Single edits to a minibinder against CyaY

The target is the iron-sulfur cluster assembly protein CyaY from Pseudomonas fluorescens.

Target sequence: MSLTEARFHDLVDATQQTLEDIFDESDLDIDLESSAGVLTVKFDNGSQVIFSRQEPLRQLWLAARSGGFHFDYDEESERWMCDKSEEQLGEMLERIVLEQADIKLEFEGL

Starting binder sequence: SEISPKEKEDLRDEGFGLAIEMKVMYGDGASEAFLARKVEDFAADKNLSEAKTRLLKEYFPYFVNQ

A model of the two together, with the target as the first chain:
């Protein structure tokens, strides 16, 4: 059973707020921009990751240097799960951010 | 055979999302032919019909010129 449109947007908004909080609480010079439901995170080495949403698919999309990753929300685990690897968003982000920006961060709750 | 207005709108949204991914992955230097092949890979992975795949490819270059 798919999420309602409203619940989907609420979940993405909450996730993006958690991401902003984690990046803001780091000791690093990271630029955050949020506009029209898209969150852009730019690292001091000039690389970026971008979070967007695909409402018809009910998916959260992560664009990173290594690829584009698409997540379905699993109500039971309360986690975004990659539609190909079934990896949790937080696990993937920890790896991507380390690989792309040489920053070790834990994405608690994701 | 025919793709509804809603399906066309959804395909435009997917094209925009893909353009974001390509910009992050490849910057501004990738050729249109290379990007078209990546769009074909996405369409195949999502099991899009040939008609939808063709339309997605037509919409995608529109976003590259932004």
């Amino acid at each position: 059973m798919s999420l309602t449109e409203a619940r989907f947007h609420d979940l993405v908004d909450a996730t993006q707020q958690t991401l902003e909080d984690i990046f803001d609480e780091s000791d690093l010079d990271i630029d955050l921009e949020s506009s029209a439901g898209v969150l852009t995170v730019k690292f001091d080495n000039g690389s970026q990751v971008i979070f967007s949403r695909q409402e018809p698919l009910r998916q959260l999309w992560l664009a990173a240097r290594s690829g584009g990753f698409h997540f379905d929300y699993d109500e039971e685990s309360e986690r975004w799960m990659c539609d190909k690897s079934e990896e949790q968003l937080g696990e993937m982000l920890e790896r991507i951010v380390l690989e792309q920006a040489d920053i070790k961060l834990e994405f608690e709750g994701l | 055979s025919e793709i509804s207005p809603k399906e066309k709108e959804d395909l435009r949204d997917e094209g925009f999302g893909l353009a974001i991914e390509m910009k992050v992955m490849y910057g501004d230097g990738a050729s249109e032919a290379f990007l078209a092949r990546k769009v074909e890979d996405f369409a195949a992975d999502k099991n899009l019909s040939e008609a939808k795949t063709r339309l997605l490819k037509e919409y995608f270059p529109y976003f590259v010129n932004q």

Every structure and every effect described here comes from computation, not from measurement.

The first mutant carries p.Ile20Val, in the binder's first helix, where Ile20 rests against Ile50 on a target strand. Binding-wise, this variant is predicted to be severely impaired, so the starting design remains the current lead. With valine, the binder cannot be placed reliably on the target. Valine is only one carbon smaller, which suggests that the reach of this hydrophobic side chain matters greatly.

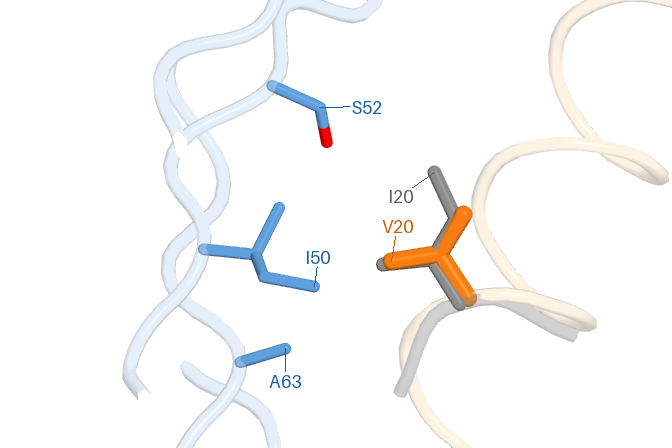
The p.Ile20Val edit, with the old side chain in gray, the new one in orange and target residues Ile50, Ser52 and Ala63 in blue. Here and below, any dashes link polar atoms that lie close in one sampled model; a bond that most other predictions lack is treated as absent in the text.

In the same helix, p.Asp13Gln replaces an aspartate that makes a backbone hydrogen bond to the target's Gln54. Given this edit, the binder is expected to bind better, and the mutant becomes the current lead. Gln13 keeps that bond, lies against target Gln54 and Pro56, and hydrogen bonds to the backbone of target Glu55. Greater length probably helps, as may removing a negative charge near Glu55.

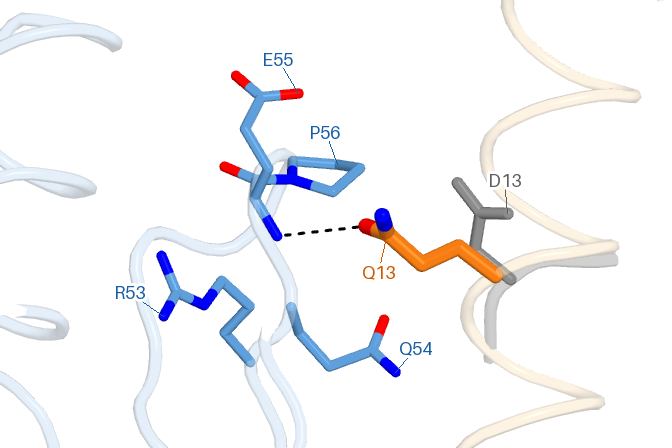
The p.Asp13Gln edit beside target residues Arg53, Gln54, Glu55 and Pro56.

The edit p.Gly17Ala adds a methyl group where the binder's first helix only grazes target Gln54 and Trp61. For binding, it is predicted to be highly detrimental. No dependable arrangement of the complex emerges. Alanine usually stabilizes a helix, but here the absence of a side chain may be what lets the helix lie close to the target.

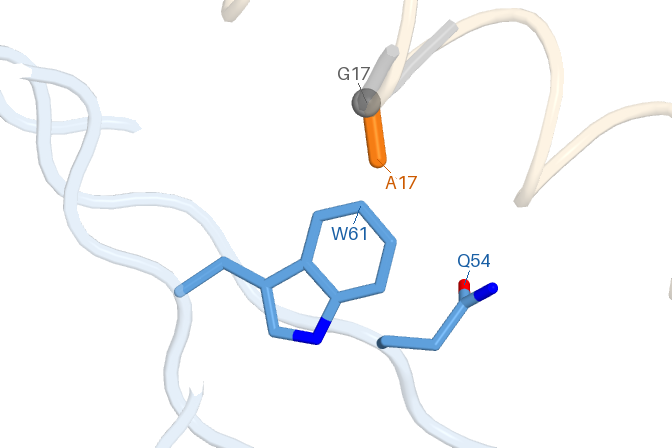
The p.Gly17Ala edit with target residues Gln54 and Trp61.

With p.Glu21Gln, an acid becomes an amide. Binder Glu21 lies against target Trp61, Ala63 and Gly68 and hydrogen bonds to target His70. Taken alone, this variant is predicted to bind less tightly than the current lead. Gln21 keeps those contacts and adds a hydrogen bond to the backbone of target Leu62, while binder Phe42 gains contact with His70. The contacts do not explain the loss, though a carboxylate may be the better partner for histidine.

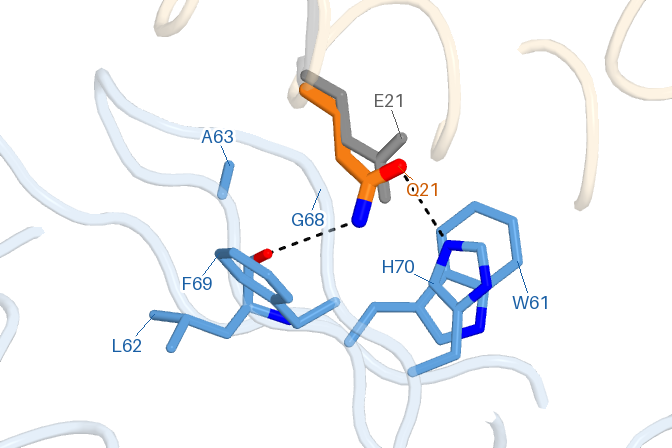
The p.Glu21Gln edit among target residues Trp61, Leu62, Ala63, Gly68 and His70.

Next, p.Phe16Tyr adds a hydroxyl to a first-helix ring that just brushes the target's Val38. In terms of predicted binding, the variant is essentially unchanged, and Phe16 stays. Tyrosine makes the same glancing contact, so this position probably lies at the margin of the interface.

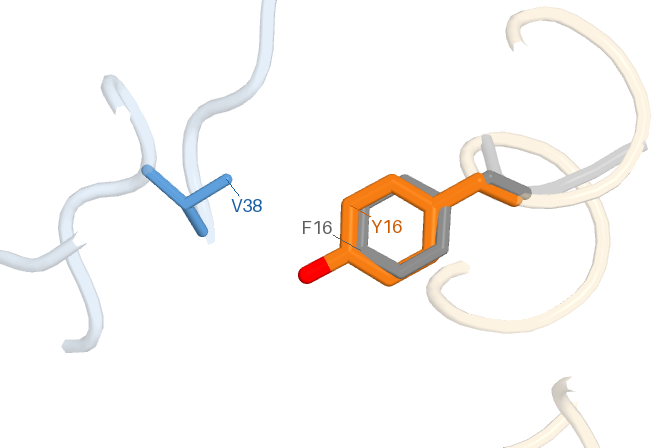
The p.Phe16Tyr edit near target residue Val38.

The edit p.Ile20Phe puts an aromatic ring in place of the binder isoleucine that meets target Ile50. With this edit, the binder is expected to bind worse. Phe20 touches target Val38, Ile50 and Ser52, and binder Glu14 gains a backbone hydrogen bond to target Gln54. Wider contact need not mean a better fit: since valine also loses, the site seems to prefer the size and shape of isoleucine.

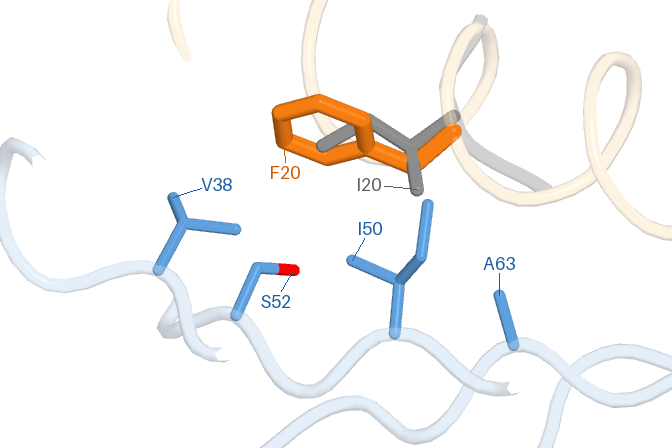
The p.Ile20Phe edit with target residues Val38, Ile50, Ser52 and Ala63.

Further along the first helix, p.Met25Asn changes a methionine that lies on the target's Gly67. Its computed effect on binding is strongly detrimental, and the binder is left without a convincing position on the target. A glycine leaves the backbone of a strand exposed, and a long, flexible, nonpolar side chain plausibly covers that surface in a way that short, polar asparagine cannot.

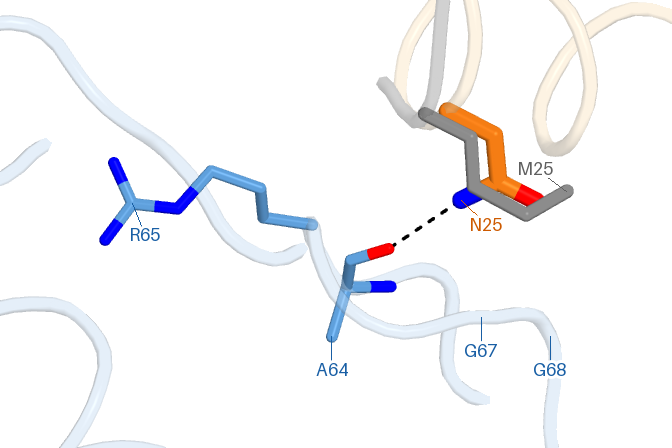
The p.Met25Asn edit near target residues Ala64, Arg65, Gly67 and Gly68.

In the binder's second helix, p.Phe42Leu removes a ring that leans on target Trp61. On its own, this variant is expected to bind less tightly than the current lead. Leu42 has no lasting contact with the target, and the salt bridge from binder Asp45 to target Lys84 also disappears. Leucine is probably too short to reach the tryptophan and hold this helix in place.

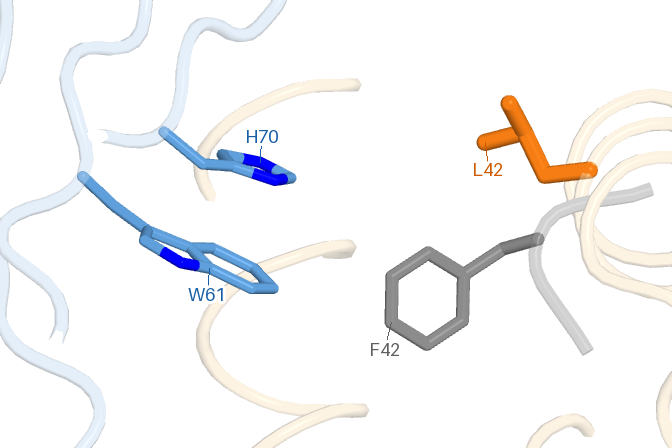
The p.Phe42Leu edit with target residues Trp61 and His70.

Back in the first helix, p.Glu14Ile replaces a glutamate that only skims target Gln54, Leu57 and Trp61. Binding-wise, the variant is predicted to be improved, and it becomes the current lead, with Gln13 retained. Ile14 settles against Leu57 in a short target helix, and binder Glu21 and Phe42 both gain packing against target His70. A nonpolar side chain likely suits the leucine better than a charged one does.

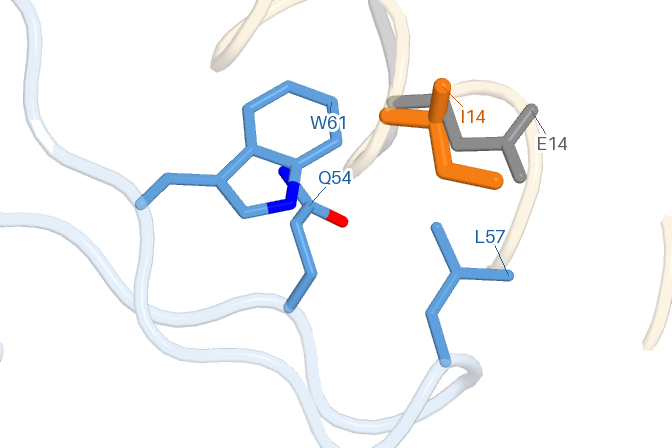
The p.Glu14Ile edit beside target residues Gln54, Leu57 and Trp61.

The edit p.Glu2Phe falls in a loop at the binder's amino terminus, where Glu2 has no persistent contact with the target. If the binder is given this edit, it is expected to bind no differently, and the edit is not kept. Phe2 finds no partner either, presumably because it is too far from the interface.

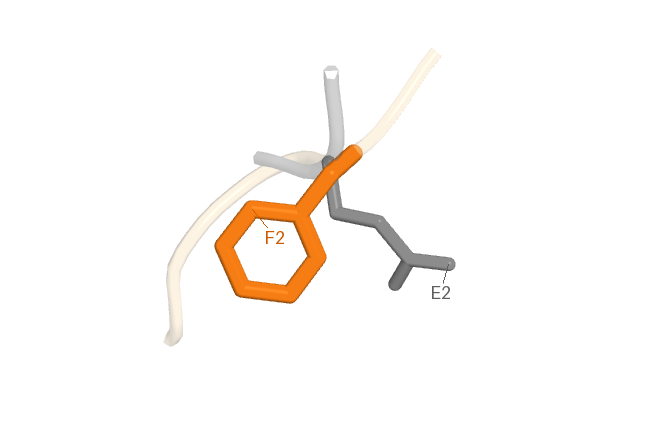
The p.Glu2Phe edit, with no target residue close enough to be drawn.

In the second helix, p.Lys46Tyr replaces a lysine that forms a salt bridge with the target's Asp83. For binding, the edit is predicted to be neutral, so Lys46 stays. Tyr46 rests on target Leu57 and hydrogen bonds to target Gln59, His70 and Asp83. These new interactions may roughly repay the loss of the charge pair.

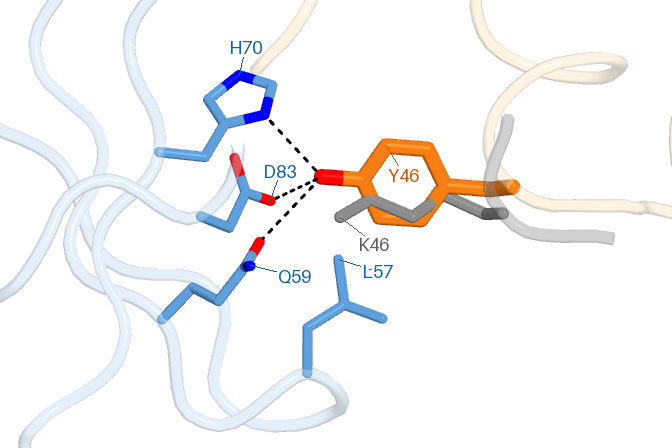
The p.Lys46Tyr edit among target residues Leu57, Gln59, His70 and Asp83.

One position earlier, p.Asp45Glu lengthens the binder acid that pairs with target Lys84. Taken alone, this variant is modelled as binding about as tightly as the current lead, and it is not carried forward. Glu45 forms the same salt bridge. A flexible lysine on a target loop can probably accommodate either length.

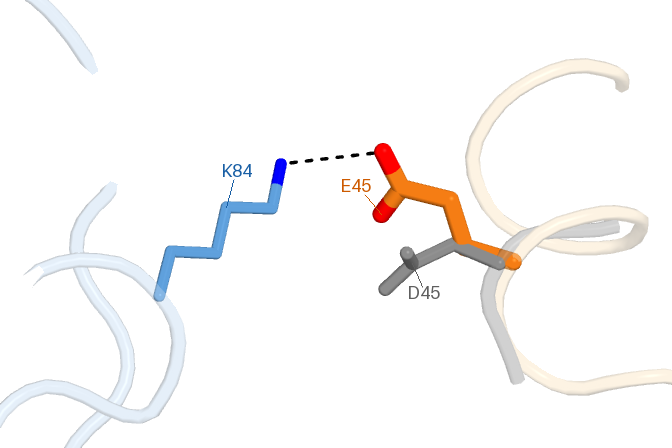
The p.Asp45Glu edit with target residue Lys84.

The edit p.Ile14Gln puts a polar amide where the binder's isoleucine meets target Leu57. Predicted binding is impaired in this variant. Gln14 loses the leucine and only brushes target Gln54 and Trp61, while binder Gln13 shifts its packing from target Pro56 to Gln54. Glutamine behaves much like the original glutamate, which suggests that isoleucine helps through nonpolar contact and not simply by removing a charge.

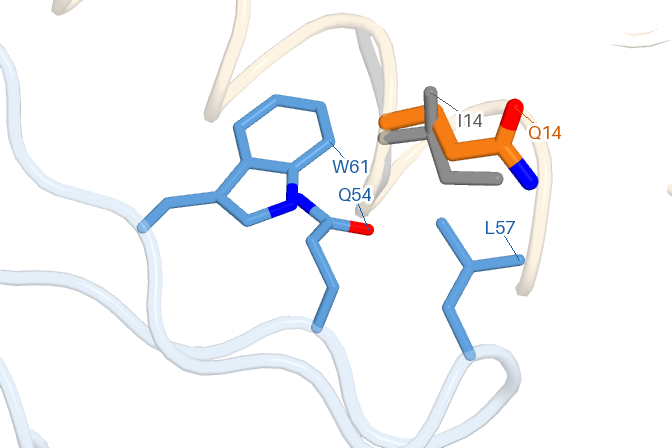
The p.Ile14Gln edit near target residues Gln54, Leu57 and Trp61.

A shorter amide comes with p.Ile14Asn, again replacing the binder's contact with target Leu57. Given this edit, the binder is predicted to bind worse. Asn14 hydrogen bonds to target Gln54 through both backbone and side chain. Binder Gln13 moves its hydrogen bond from the backbone of target Arg53 to that of Glu55, and binder Phe42 loses contact with target His70. The added polar bonds apparently do not make up for the hydrophobic packing.

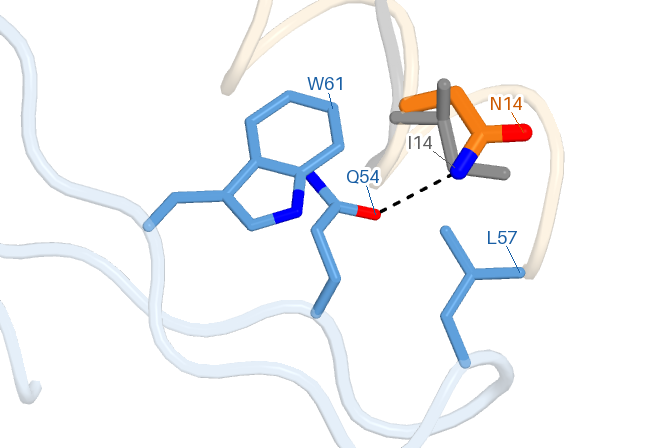
The p.Ile14Asn edit with target residues Gln54, Leu57 and Trp61.

With p.Glu21Phe, a ring replaces the binder glutamate that sits among target Trp61, Ala63, Gly68 and His70 and hydrogen bonds to that histidine. For binding, the edit is computed to be highly detrimental. Phe21 touches the same residues and target Leu62 as well, but the hydrogen bond is gone. Glutamine, which keeps the bond without the charge, costs less, so both features probably contribute.

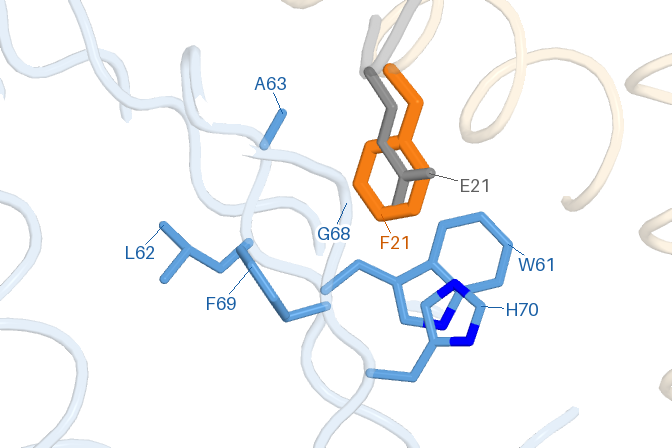
The p.Glu21Phe edit among target residues Trp61, Leu62, Ala63, Gly68 and His70.

In the binder's third helix, p.Pro61Phe changes a proline that has no regular contact with the target. By itself, the edit is predicted to give tighter binding than the current lead, and this mutant takes over, keeping Gln13 and Ile14. Binder Phe61 also stays off the target, and the salt bridge from binder Lys46 to target Asp83 is lost, so the contacts do not explain the gain. Proline lacks the backbone NH used in helical hydrogen bonding, and replacing it may steady the binder's fold.

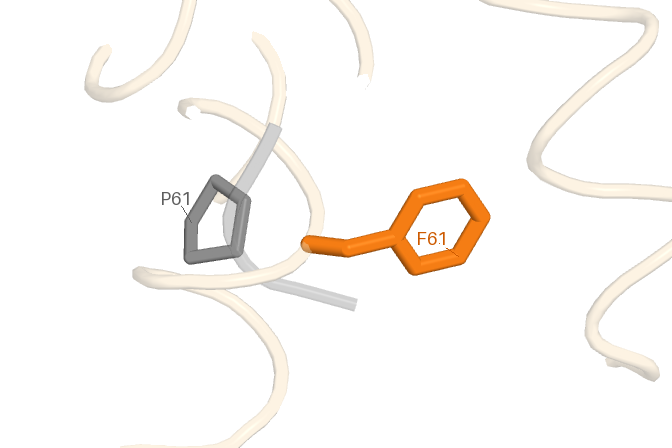
The p.Pro61Phe edit, with no target residue near enough to be shown.

The edit p.Gln13Lys introduces a positive charge. In the current lead, Gln13 touches target Pro56, hydrogen bonds to the backbone of target Arg53 and makes a backbone hydrogen bond to target Gln54. Binding-wise, the variant is predicted to be unchanged, and Gln13 stays. Lys13 keeps the Gln54 and Pro56 contacts but trades the Arg53 bond for packing and a salt bridge with target Glu55. The exchange appears about even.

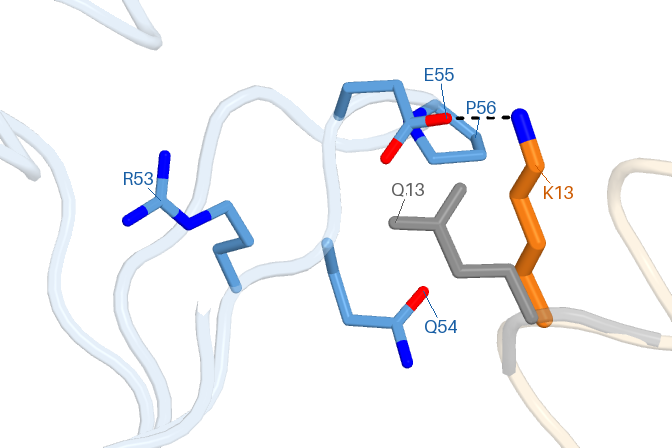
The p.Gln13Lys edit beside target residues Arg53, Gln54, Glu55 and Pro56.

With p.Gly17Asn, a polar side chain enters where the binder's glycine lightly touches target Gln54 and Trp61. If given this edit, the binder is expected to bind worse. Asn17 lies against Trp61 and hydrogen bonds to target Ser52 and the backbone of target Arg53. Binder Gln13 switches from that backbone to the backbone of target Glu55, and binder Ile14 leaves target Leu57 for Gln54. A side chain here probably disturbs the close fit, and asparagine's hydrogen bonds may offset enough of the cost to explain why it fares better than the smaller alanine.

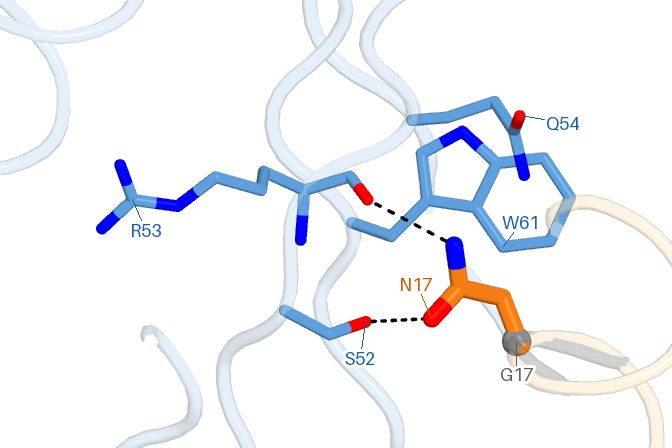
The p.Gly17Asn edit with target residues Ser52, Arg53, Gln54 and Trp61.

The best design of the series combines p.Asp13Gln, p.Glu14Ile and p.Pro61Phe. It is predicted to bind far better than the starting design, and its interface is modelled with confidence.

Final binder sequence: SEISPKEKEDLRQIGFGLAIEMKVMYGDGASEAFLARKVEDFAADKNLSEAKTRLLKEYFFYFVNQ

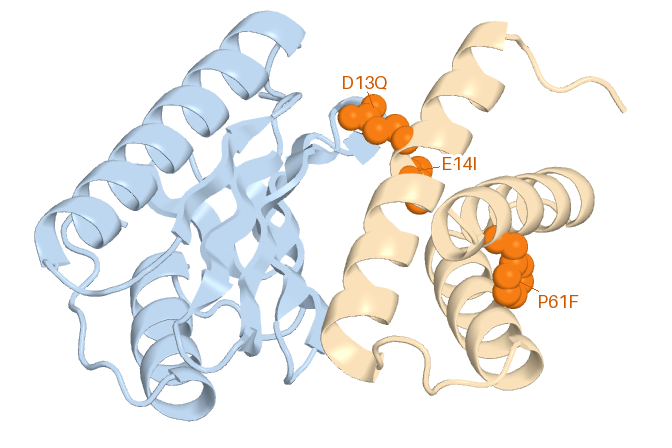
The whole final complex, with the target in pale blue, the binder in pale orange and the side chains that differ from the start as orange spheres.

Against CyaY, the predictions favor a binder whose first helix lies close along the target's strands. They favor glycine at binder position 17, isoleucine at 20 against target Ile50, glutamate at 21 to bond with target His70, and methionine at 25 over target Gly67. Binder Leu18 and Val24, which are not varied, add nonpolar contact with these strands. Beside the target's short helix, position 14 does best with a hydrophobic residue such as isoleucine against Leu57, and position 13 with a long polar side chain, either glutamine or lysine.

In the binder's second helix, the predictions favor phenylalanine at 42 against target Trp61 and His70, while either acid serves at 45 and either lysine or tyrosine at 46. Away from the interface, phenylalanine is preferred to proline at binder position 61, and positions 2 and 16 tolerate the edits tried. The changes predicted to weaken binding, and so to be avoided, are a side chain at 17, a smaller or bulkier residue at 20, loss of the acid at 21, polar residues at 14, aspartate at 13, asparagine at 25 and loss of the ring at 42.